The surface this binder covers is a patchwork of short helices and loops on a cytochrome c from Desulfobulbaceae. Methionines, isoleucines and aromatic rings lie among glycine-containing loops and charged side chains.

The target's sequence is: MKKMSLAVIALAALGGGSAWAGSHGQATYNDHIRPLMEQKCFACHGERSPSIEEFDADQKKYTSMMVGPRMTSYQELVSFVKGDDAGAIMRRLDDGKNTPTGDPGNMNIYLGGSADERAKNLDLFKRWVGHWTLKRQAELTAEDLKLFKIMEKR

The starting design, a helical minibinder of 80 residues, is: QPREFSLEEVREILEQLPDNVRRHLEILLGDEPEPAEENLKAVNKMLQGLVRGMQSGSPEEYYEEFMRPFEEQLREFRRQ

Co-folded model of the target and the binder:
């Protein structure tokens, strides 16, 4: 935290502009999201877990084993924050501020053991996704799909 | 209604659980010395379901008491 706050701010102030606007406020998969998922998600979404196709074919089997669909690769994860399923993960992680009922998504509680930790980790996911949505596949407009098909981050 | 386990009781129970269940519930509880009330309540809800399911001796009641809440949390991940 100290090395991000002071060094990055000082470099941005000294550099006259754009350096801190790059990656300072953004999150990457390799540096931020993957480690977070290893800590908080892979107990149920890790290497023991079926593919999403296998999971959907027999959900009761895998839930009885206390596992959900695997998300151990970038491709397995990114398809649920961009494209046709862009809302899938963010709906489940929402803290309730953006849901119709005000209720948090069912995976929000796993983001941390305190409200502060959950908020920080949710913000990290949002910064990584960038243009995030809670919309279901049927609710995405043509304009939404243009936004989510322009994937500039890898 | 079953009584809620204290934090100390929860930690003792978790130590006796199979690794996959224990890891899941440890993440749900969090690493803080004093977890948030909602985290402790969520763990308690799942432990209460587990206890009732195991005491039933019935696969159907075990599924309904313990596994259905997990299924709801994991179901429809792709489908909207």
């Amino acid at each position: 935290m100290k090395k991000m706050s002071l060094a990055v701010i000082a470099l941005a102030a000294l550099g006259g502009g754009s350096a801190w606007a790059g990656s300072h406020g953004q999150a990457t998969y390799n540096d931020h999201i993957r480690p977070l998922m290893e800590q908080k998600c892979f107990a149920c979404h890790g290497e023991r877990s079926p593919s999403i196709e296998e999971f959907d074919a027999d959900q009761k089997k895998y839930t009885s084993m206390m596992v959900g669909p695997r998300m151990t690769s970038y491709q397995e994860l990114v398809s649920f924050v961009k494209g046709d399923d862009a809302g899938a993960i963010m709906r489940r992680l929402d803290d309730g501020k953006n849901t119709p009922t005000g209720d948090p998504g069912n995976m929000n509680i796993y983001l941390g053991g305190s409200a502060d930790e959950r908020a920080k980790n949710l913000d990290l996911f949002k910064r990584w996704v960038g243009h995030w949505t809670l919309k279901r596949q049927a609710e995405l407009t043509a304009e939404d799909l243009k936004l989510f098909k322009i994937m500039e981050k890898r | 209604q079953p009584r809620e386990f204290s934090l100390e009781e929860v930690r003792e129970i978790l130590e006796q659980l199979p690794d996959n269940v224990r890891r899941h519930l440890e993440i749900l509880l969090g690493d803080e010395p004093e977890p948030a009330e909602e985290n402790l309540k969520a763990v308690n809800k799942m432990l209460q379901g587990l206890v009732r399911g195991m005491q039933s001796g019935s696969p159907e009641e075990y599924y309904e008491e313990f596994m259905r809440p997990f299924e709801e949390q994991l179901r429809e991940f792709r489908r909207q």

The binder meets this surface with its second helix, the loop leading into its third, the start of that third helix, and its fourth helix and tail. Every structure and every effect on binding here comes from a prediction model's scoring of the interface, not from measurement. We compare each mutant with the reference, meaning the best design so far, which at first is the starting design.

We begin with L74F, which is superior to the starting design by the score. Position 74 sits on the binder's fourth helix, where leucine rests against the target's F55 and G68. Phenylalanine keeps those neighbours and also reaches the target's C44, H45, V67 and M107. Elsewhere, binder N20 gains contact with target M66, while binder Q73 loses its packing against target N106. The larger, flat ring probably fills a mostly nonpolar hollow that leucine leaves partly empty. L74F is carried forward, and this mutant becomes the reference.

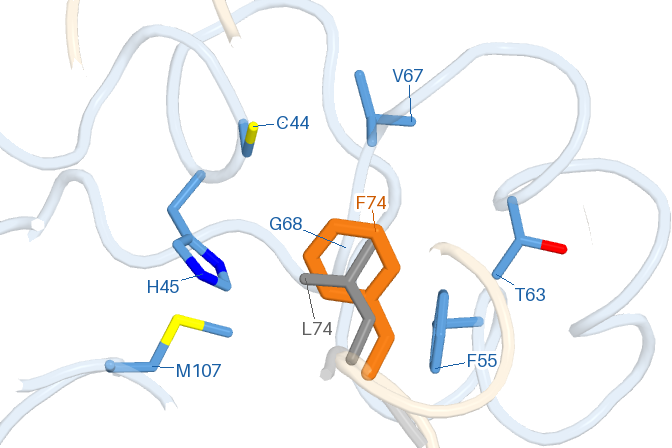
L74F, with the old side chain in gray, the new one in orange, and target residues including H45, F55 and M107 in blue. Dashes in these pictures mark polar contacts in a single prediction; the discussion ignores those that don't recur across predictions.

H24Q together with Y63F is about level with the reference by the score. On the second helix, histidine 24 lies against the target's C44, M66 and Y110 and hydrogen-bonds to Y110. Glutamine gives up Y110 but bonds to the backbone of target A43 and M66. On the fourth helix, residue 63 leaves target K60 and only grazes S64. Gains and losses may cancel, though we cannot separate the substitutions. Neither is kept.

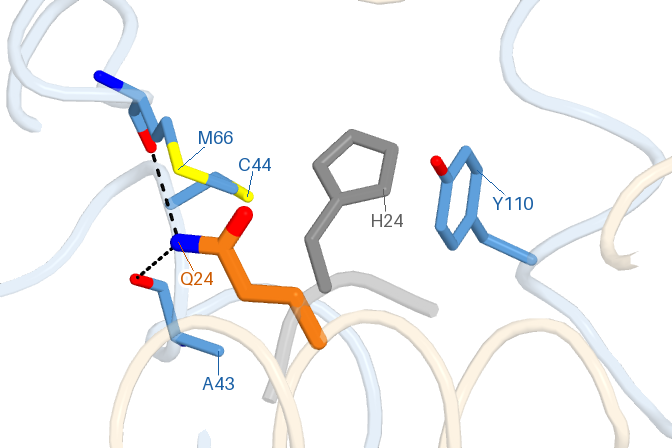
H24Q beside the target's A43, C44, M66 and Y110.

Q73K is inferior by the score. This fourth-helix glutamine hydrogen-bonds to target Y110 and, through its backbone, to target N106. Lysine finds no lasting partner, and the binder shifts on the surface, making new contacts with the target's M65 and M66 while losing those with K60 and S64. A neutral amide seems to help position this helix in a way that a long, charged side chain does not.

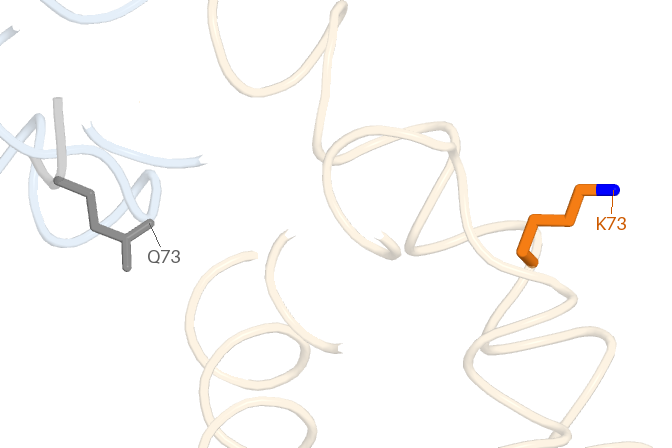
Q73K, with the old binder laid onto the new pose and no target residue near enough to draw.

In the tail, F77R gives a mutant that is inferior by the score. The phenylalanine nestles among the target's P69, M71, F80, I89 and R92. Arginine holds on to none of them, and the binder again changes position. The likely reason is that a largely hydrophobic pocket, with an arginine of its own, is a poor home for a positive charge.

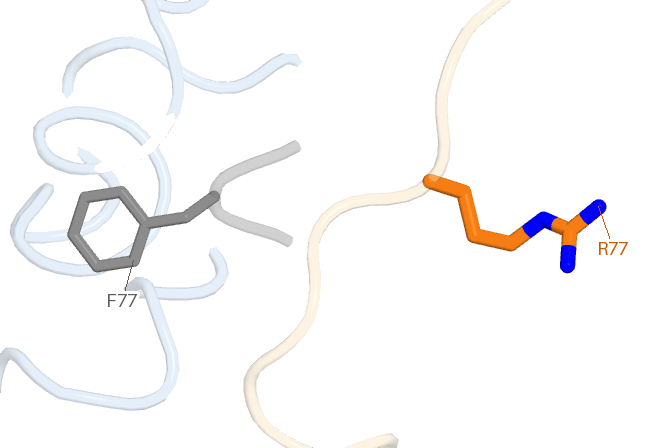
F77R, with the old binder superimposed on the new pose and no target residue within drawing range.

Back on the second helix, I27E is far inferior by the score. Isoleucine leans on the target's K40 and Y110; with glutamate, the model can no longer place the binder with confidence. You might expect a salt bridge to that lysine, but lysine also has a long hydrocarbon stem, and nonpolar contact with that stem and the tyrosine ring may be what counts.

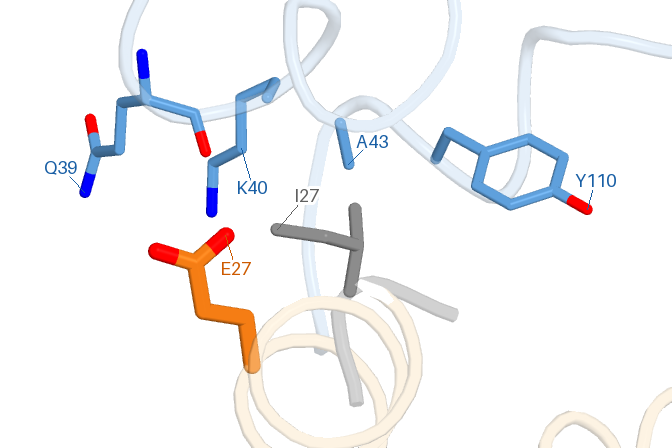
I27E laid onto the earlier design's pose, near target Q39, K40, A43 and Y110.

By the score, N39P is far inferior to the reference. Near the start of the third helix, this asparagine touches the target's I109 and G113 and hydrogen-bonds to R118 and the backbone of G112. The mutant has no reliable predicted arrangement. Proline's side chain cannot make those bonds, and its ring constrains the backbone, so either could be responsible.

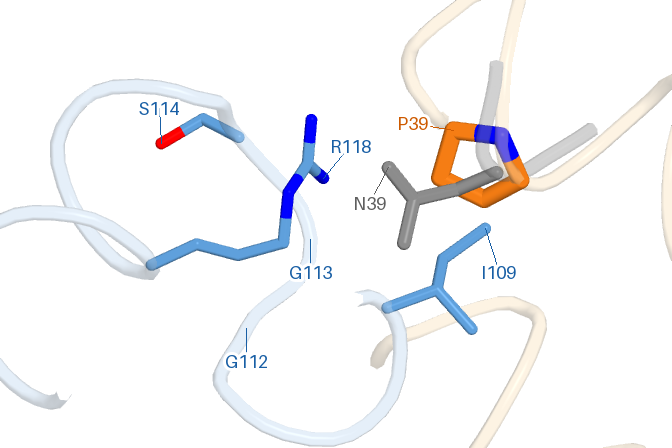
N39P with the target's I109, G112, G113 and R118.

The pair F74G and E76K is inferior by the score. Glycine gives up all the ring's packing at position 74, leaving a backbone hydrogen bond to target Q59. In the tail, residue 76 loses its backbone bond to target R92, and the new lysine lies against the similarly charged target R136. An emptied hollow and charge repulsion are both plausible costs, and this mutant cannot tell them apart.

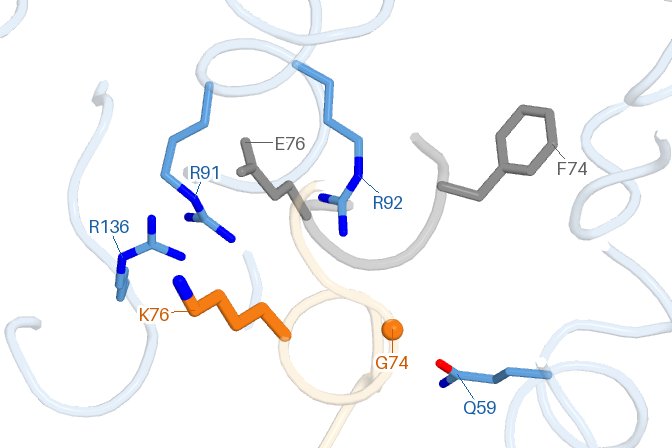
F74G and E76K, with the old binder laid onto the new pose, near target Q59, R91, R92 and R136.

Now take R23F, on the second helix: it is inferior by the score. The arginine sits close to the target's R48, so removing its charge looks attractive on paper. But phenylalanine merely brushes target A43, and binder F77 loses contact with target I89. These contacts offer no clear explanation for the decline.

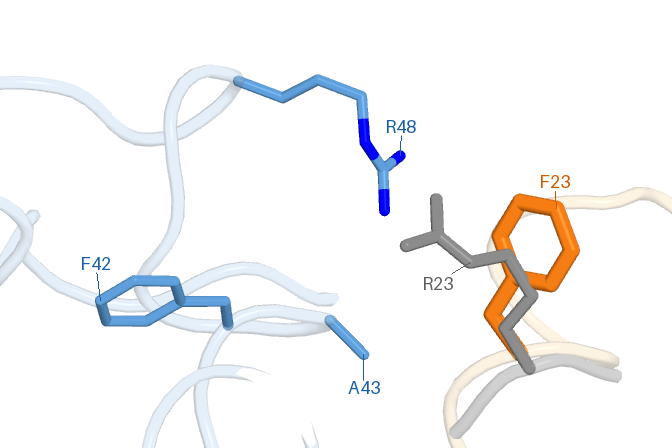
R23F near the target's F42, A43 and R48.

F74Y adds just a hydroxyl group, and the result is inferior by the score. Tyrosine retains the target's H45, F55, G68 and M107 and picks up P69, but loses C44 and V67. Binder N20 also parts from target M66. The hydroxyl shows no hydrogen bond to the target, so the hollow may be accommodating a polar group without compensation.

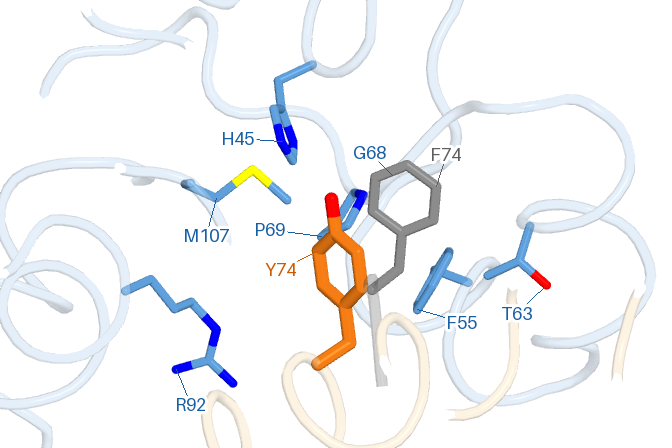
F74Y among target residues including H45, F55, G68, P69 and M107.

Combining P35E with R75I makes a mutant that is far inferior by the score. Both original residues lie in loops and make only glancing contact, the proline with target G113 and the arginine with target Q59. Yet the model finds no convincing placement for the mutant. Such light contacts do not explain this. Proline might shape the loop before the third helix, but neither substitution is tested alone.

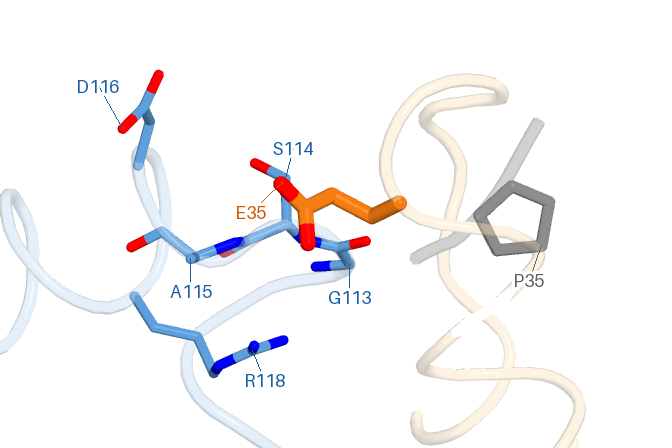
P35E laid onto the earlier design's pose, beside target G113, S114, D116 and R118.

Y63K with R75Y is inferior by the score. The binder's Y63 rests on target K60, and its R75 skims target Q59, whereas neither replacement keeps a consistent contact. Binder Q73 also loses its hydrogen bond to target Y110. Putting a lysine near another lysine could be unfavorable, although the substitution at 75 may contribute as well.

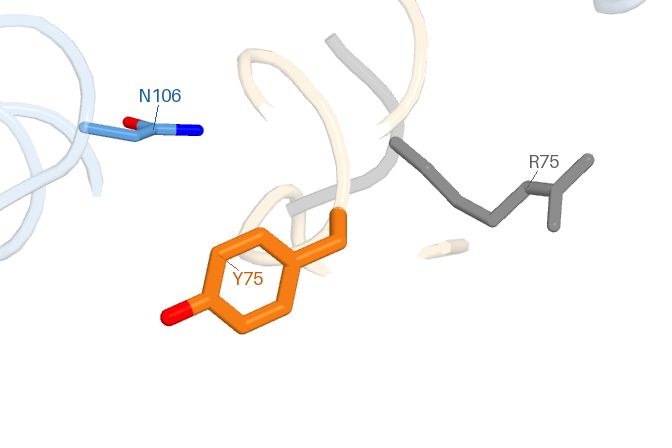
R75Y, with the old binder laid onto the new pose, near target N106.

With A36T and F77Q, the design is far inferior by the score. In the reference, loop residue A36 makes a hydrogen bond to target G113, backbone to backbone, and the binder's F77 occupies the pocket around target M71, F80 and I89. No dependable complex emerges for the mutant. Losing the ring is a plausible cause, given F77R, but a branched threonine could also disturb the loop.

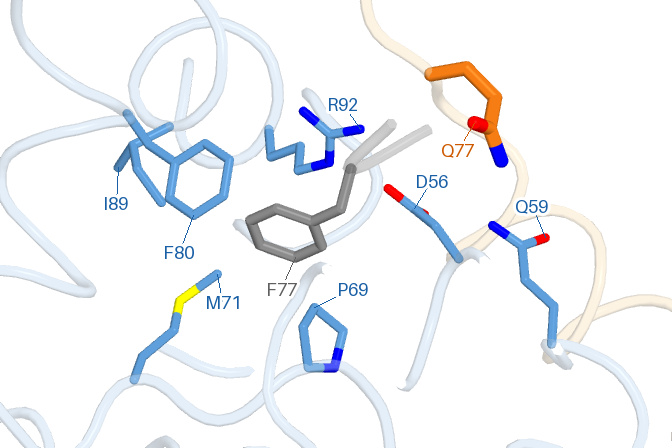
F77Q laid onto the earlier design's pose, with target P69, M71, F80, I89 and R92.

N39D is far inferior by the score. Aspartate has almost the shape of asparagine, and its charge might seem to suit target R118, yet the binder's placement becomes uncertain. Aspartate lacks the amide's hydrogen-bond donor, which suggests that the bond to the backbone of target G112 matters.

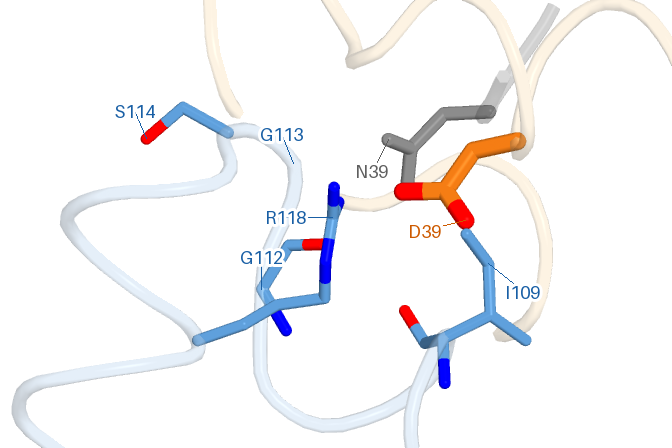
N39D laid onto the earlier design's pose, beside target I109, G112, G113 and R118.

At the same position, N39Q proves far inferior by the score. Glutamine keeps the amide but extends it by one carbon, and the model cannot settle on a bound arrangement. Taken with proline and aspartate, this implies that bridging the target's G112 and R118 takes both asparagine's chemistry and its reach.

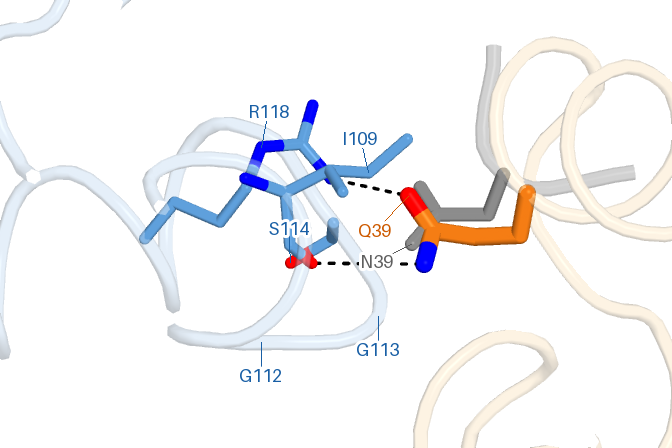
N39Q with the target's I109, G112, G113 and R118.

The mutant carrying F74T and Q80S is inferior by the score. Of the ring's former neighbours, threonine reaches only target F55. At the binder's tip, glutamine lightly touches target R136 and Q137, and serine just the latter. Binder E76 gains a salt bridge to target R136 but loses its bond to R92, and binder Q73 loses its bond to target Y110. An underfilled hollow would fit the other results at 74, though Q80S may play a part.

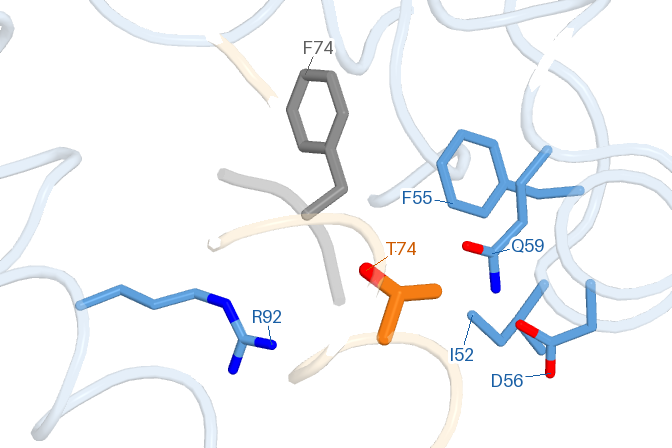
F74T, with the old binder laid onto the new pose, near target I52, F55, D56, Q59 and R92.

L28I, an exchange of isomers on the second helix, is inferior by the score. Both side chains lie against the target's I109 and Y110. Farther away, binder N20 loses target M66 and binder F77 loses target I89. Branching closer to the backbone may alter the fit, but the local contacts do not reveal why.

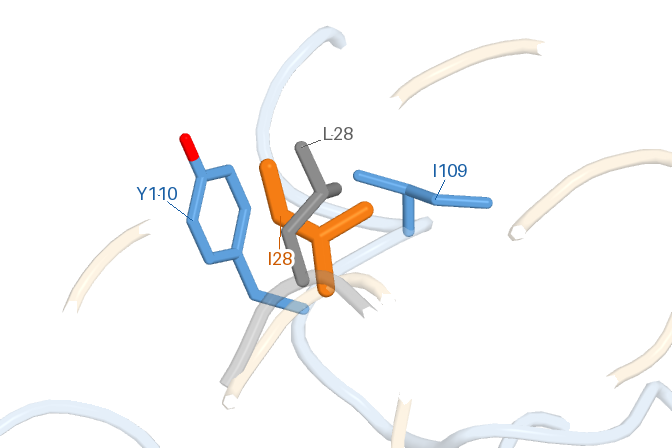
L28I against the target's I109 and Y110.

By the score, R23L with E76Y is inferior. Leucine removes the positive charge near target R48 but makes no stable contact of its own. Tyrosine at 76 simply preserves the backbone bond to target R92. The cause is unclear, though as with R23F, relieving an apparent repulsion brings no net benefit.

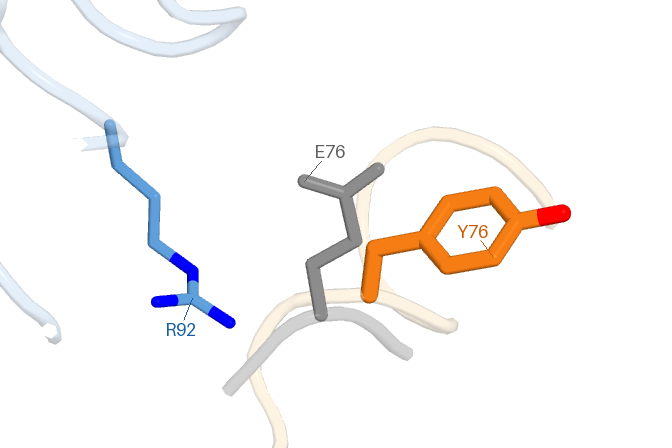
E76Y beside the target's R92.

H24Y together with E38W is superior by the score. Tyrosine at 24 lets go of target C44 but keeps M66 and Y110, including the hydrogen bond to Y110. On the third helix, glutamate 38 touches target I109 and forms a salt bridge with R118. Tryptophan sacrifices that bridge, stays against both residues, and extends to target P104 and N108. A few contacts go elsewhere, including binder I27 with target K40 and binder F74 with target V67. Broader aromatic packing may outweigh the losses, but the credit belongs to the pair. Both substitutions are carried forward.

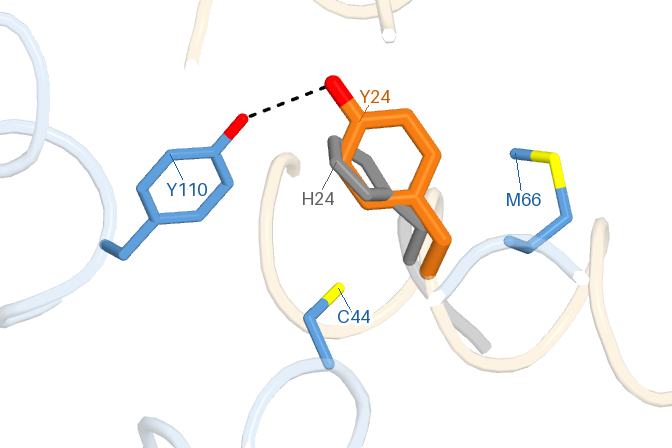
H24Y with the target's C44, M66 and Y110.

The best design overall therefore carries H24Y, E38W and L74F. It is far superior to the starting design by the score, and its interface is predicted with confidence.

Its sequence is: QPREFSLEEVREILEQLPDNVRRYLEILLGDEPEPAEWNLKAVNKMLQGLVRGMQSGSPEEYYEEFMRPFEEQFREFRRQ

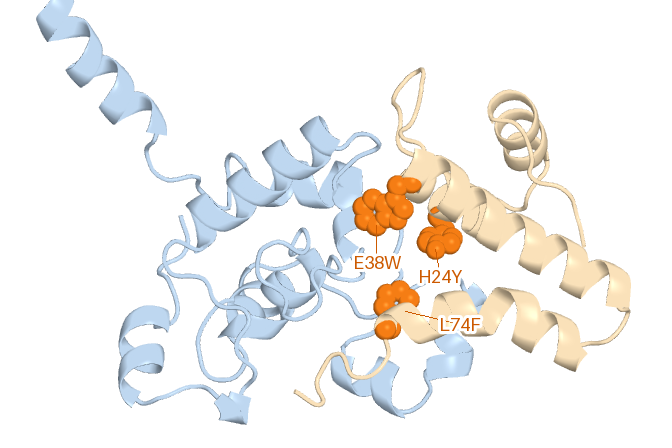
The whole final complex, with the target in pale blue, the binder in pale orange, and side chains that differ from the start as orange spheres.

So what does this target want from a binder? The predictions favor phenylalanine at binder position 74, against the target's H45, F55 and M107, and another at 77, among the target's M71, F80 and I89. They favor isoleucine at 27 and leucine at 28 beside target Y110, and neutral amides for hydrogen bonding: asparagine at 39 for target G112 and R118, and glutamine at 73 for target Y110. Tyrosine at 24 and tryptophan at 38 are favored as a pair, covering the target's M66 and Y110 and the patch around its I109.

The predictions argue against introducing charge at binder positions 27, 39, 73 or 77, against a smaller or hydroxyl-bearing side chain at 74, and against trading arginine 23 for a hydrophobic residue merely because a like charge is near. At 28, and especially at 39, they disfavor even close chemical relatives of the original side chain.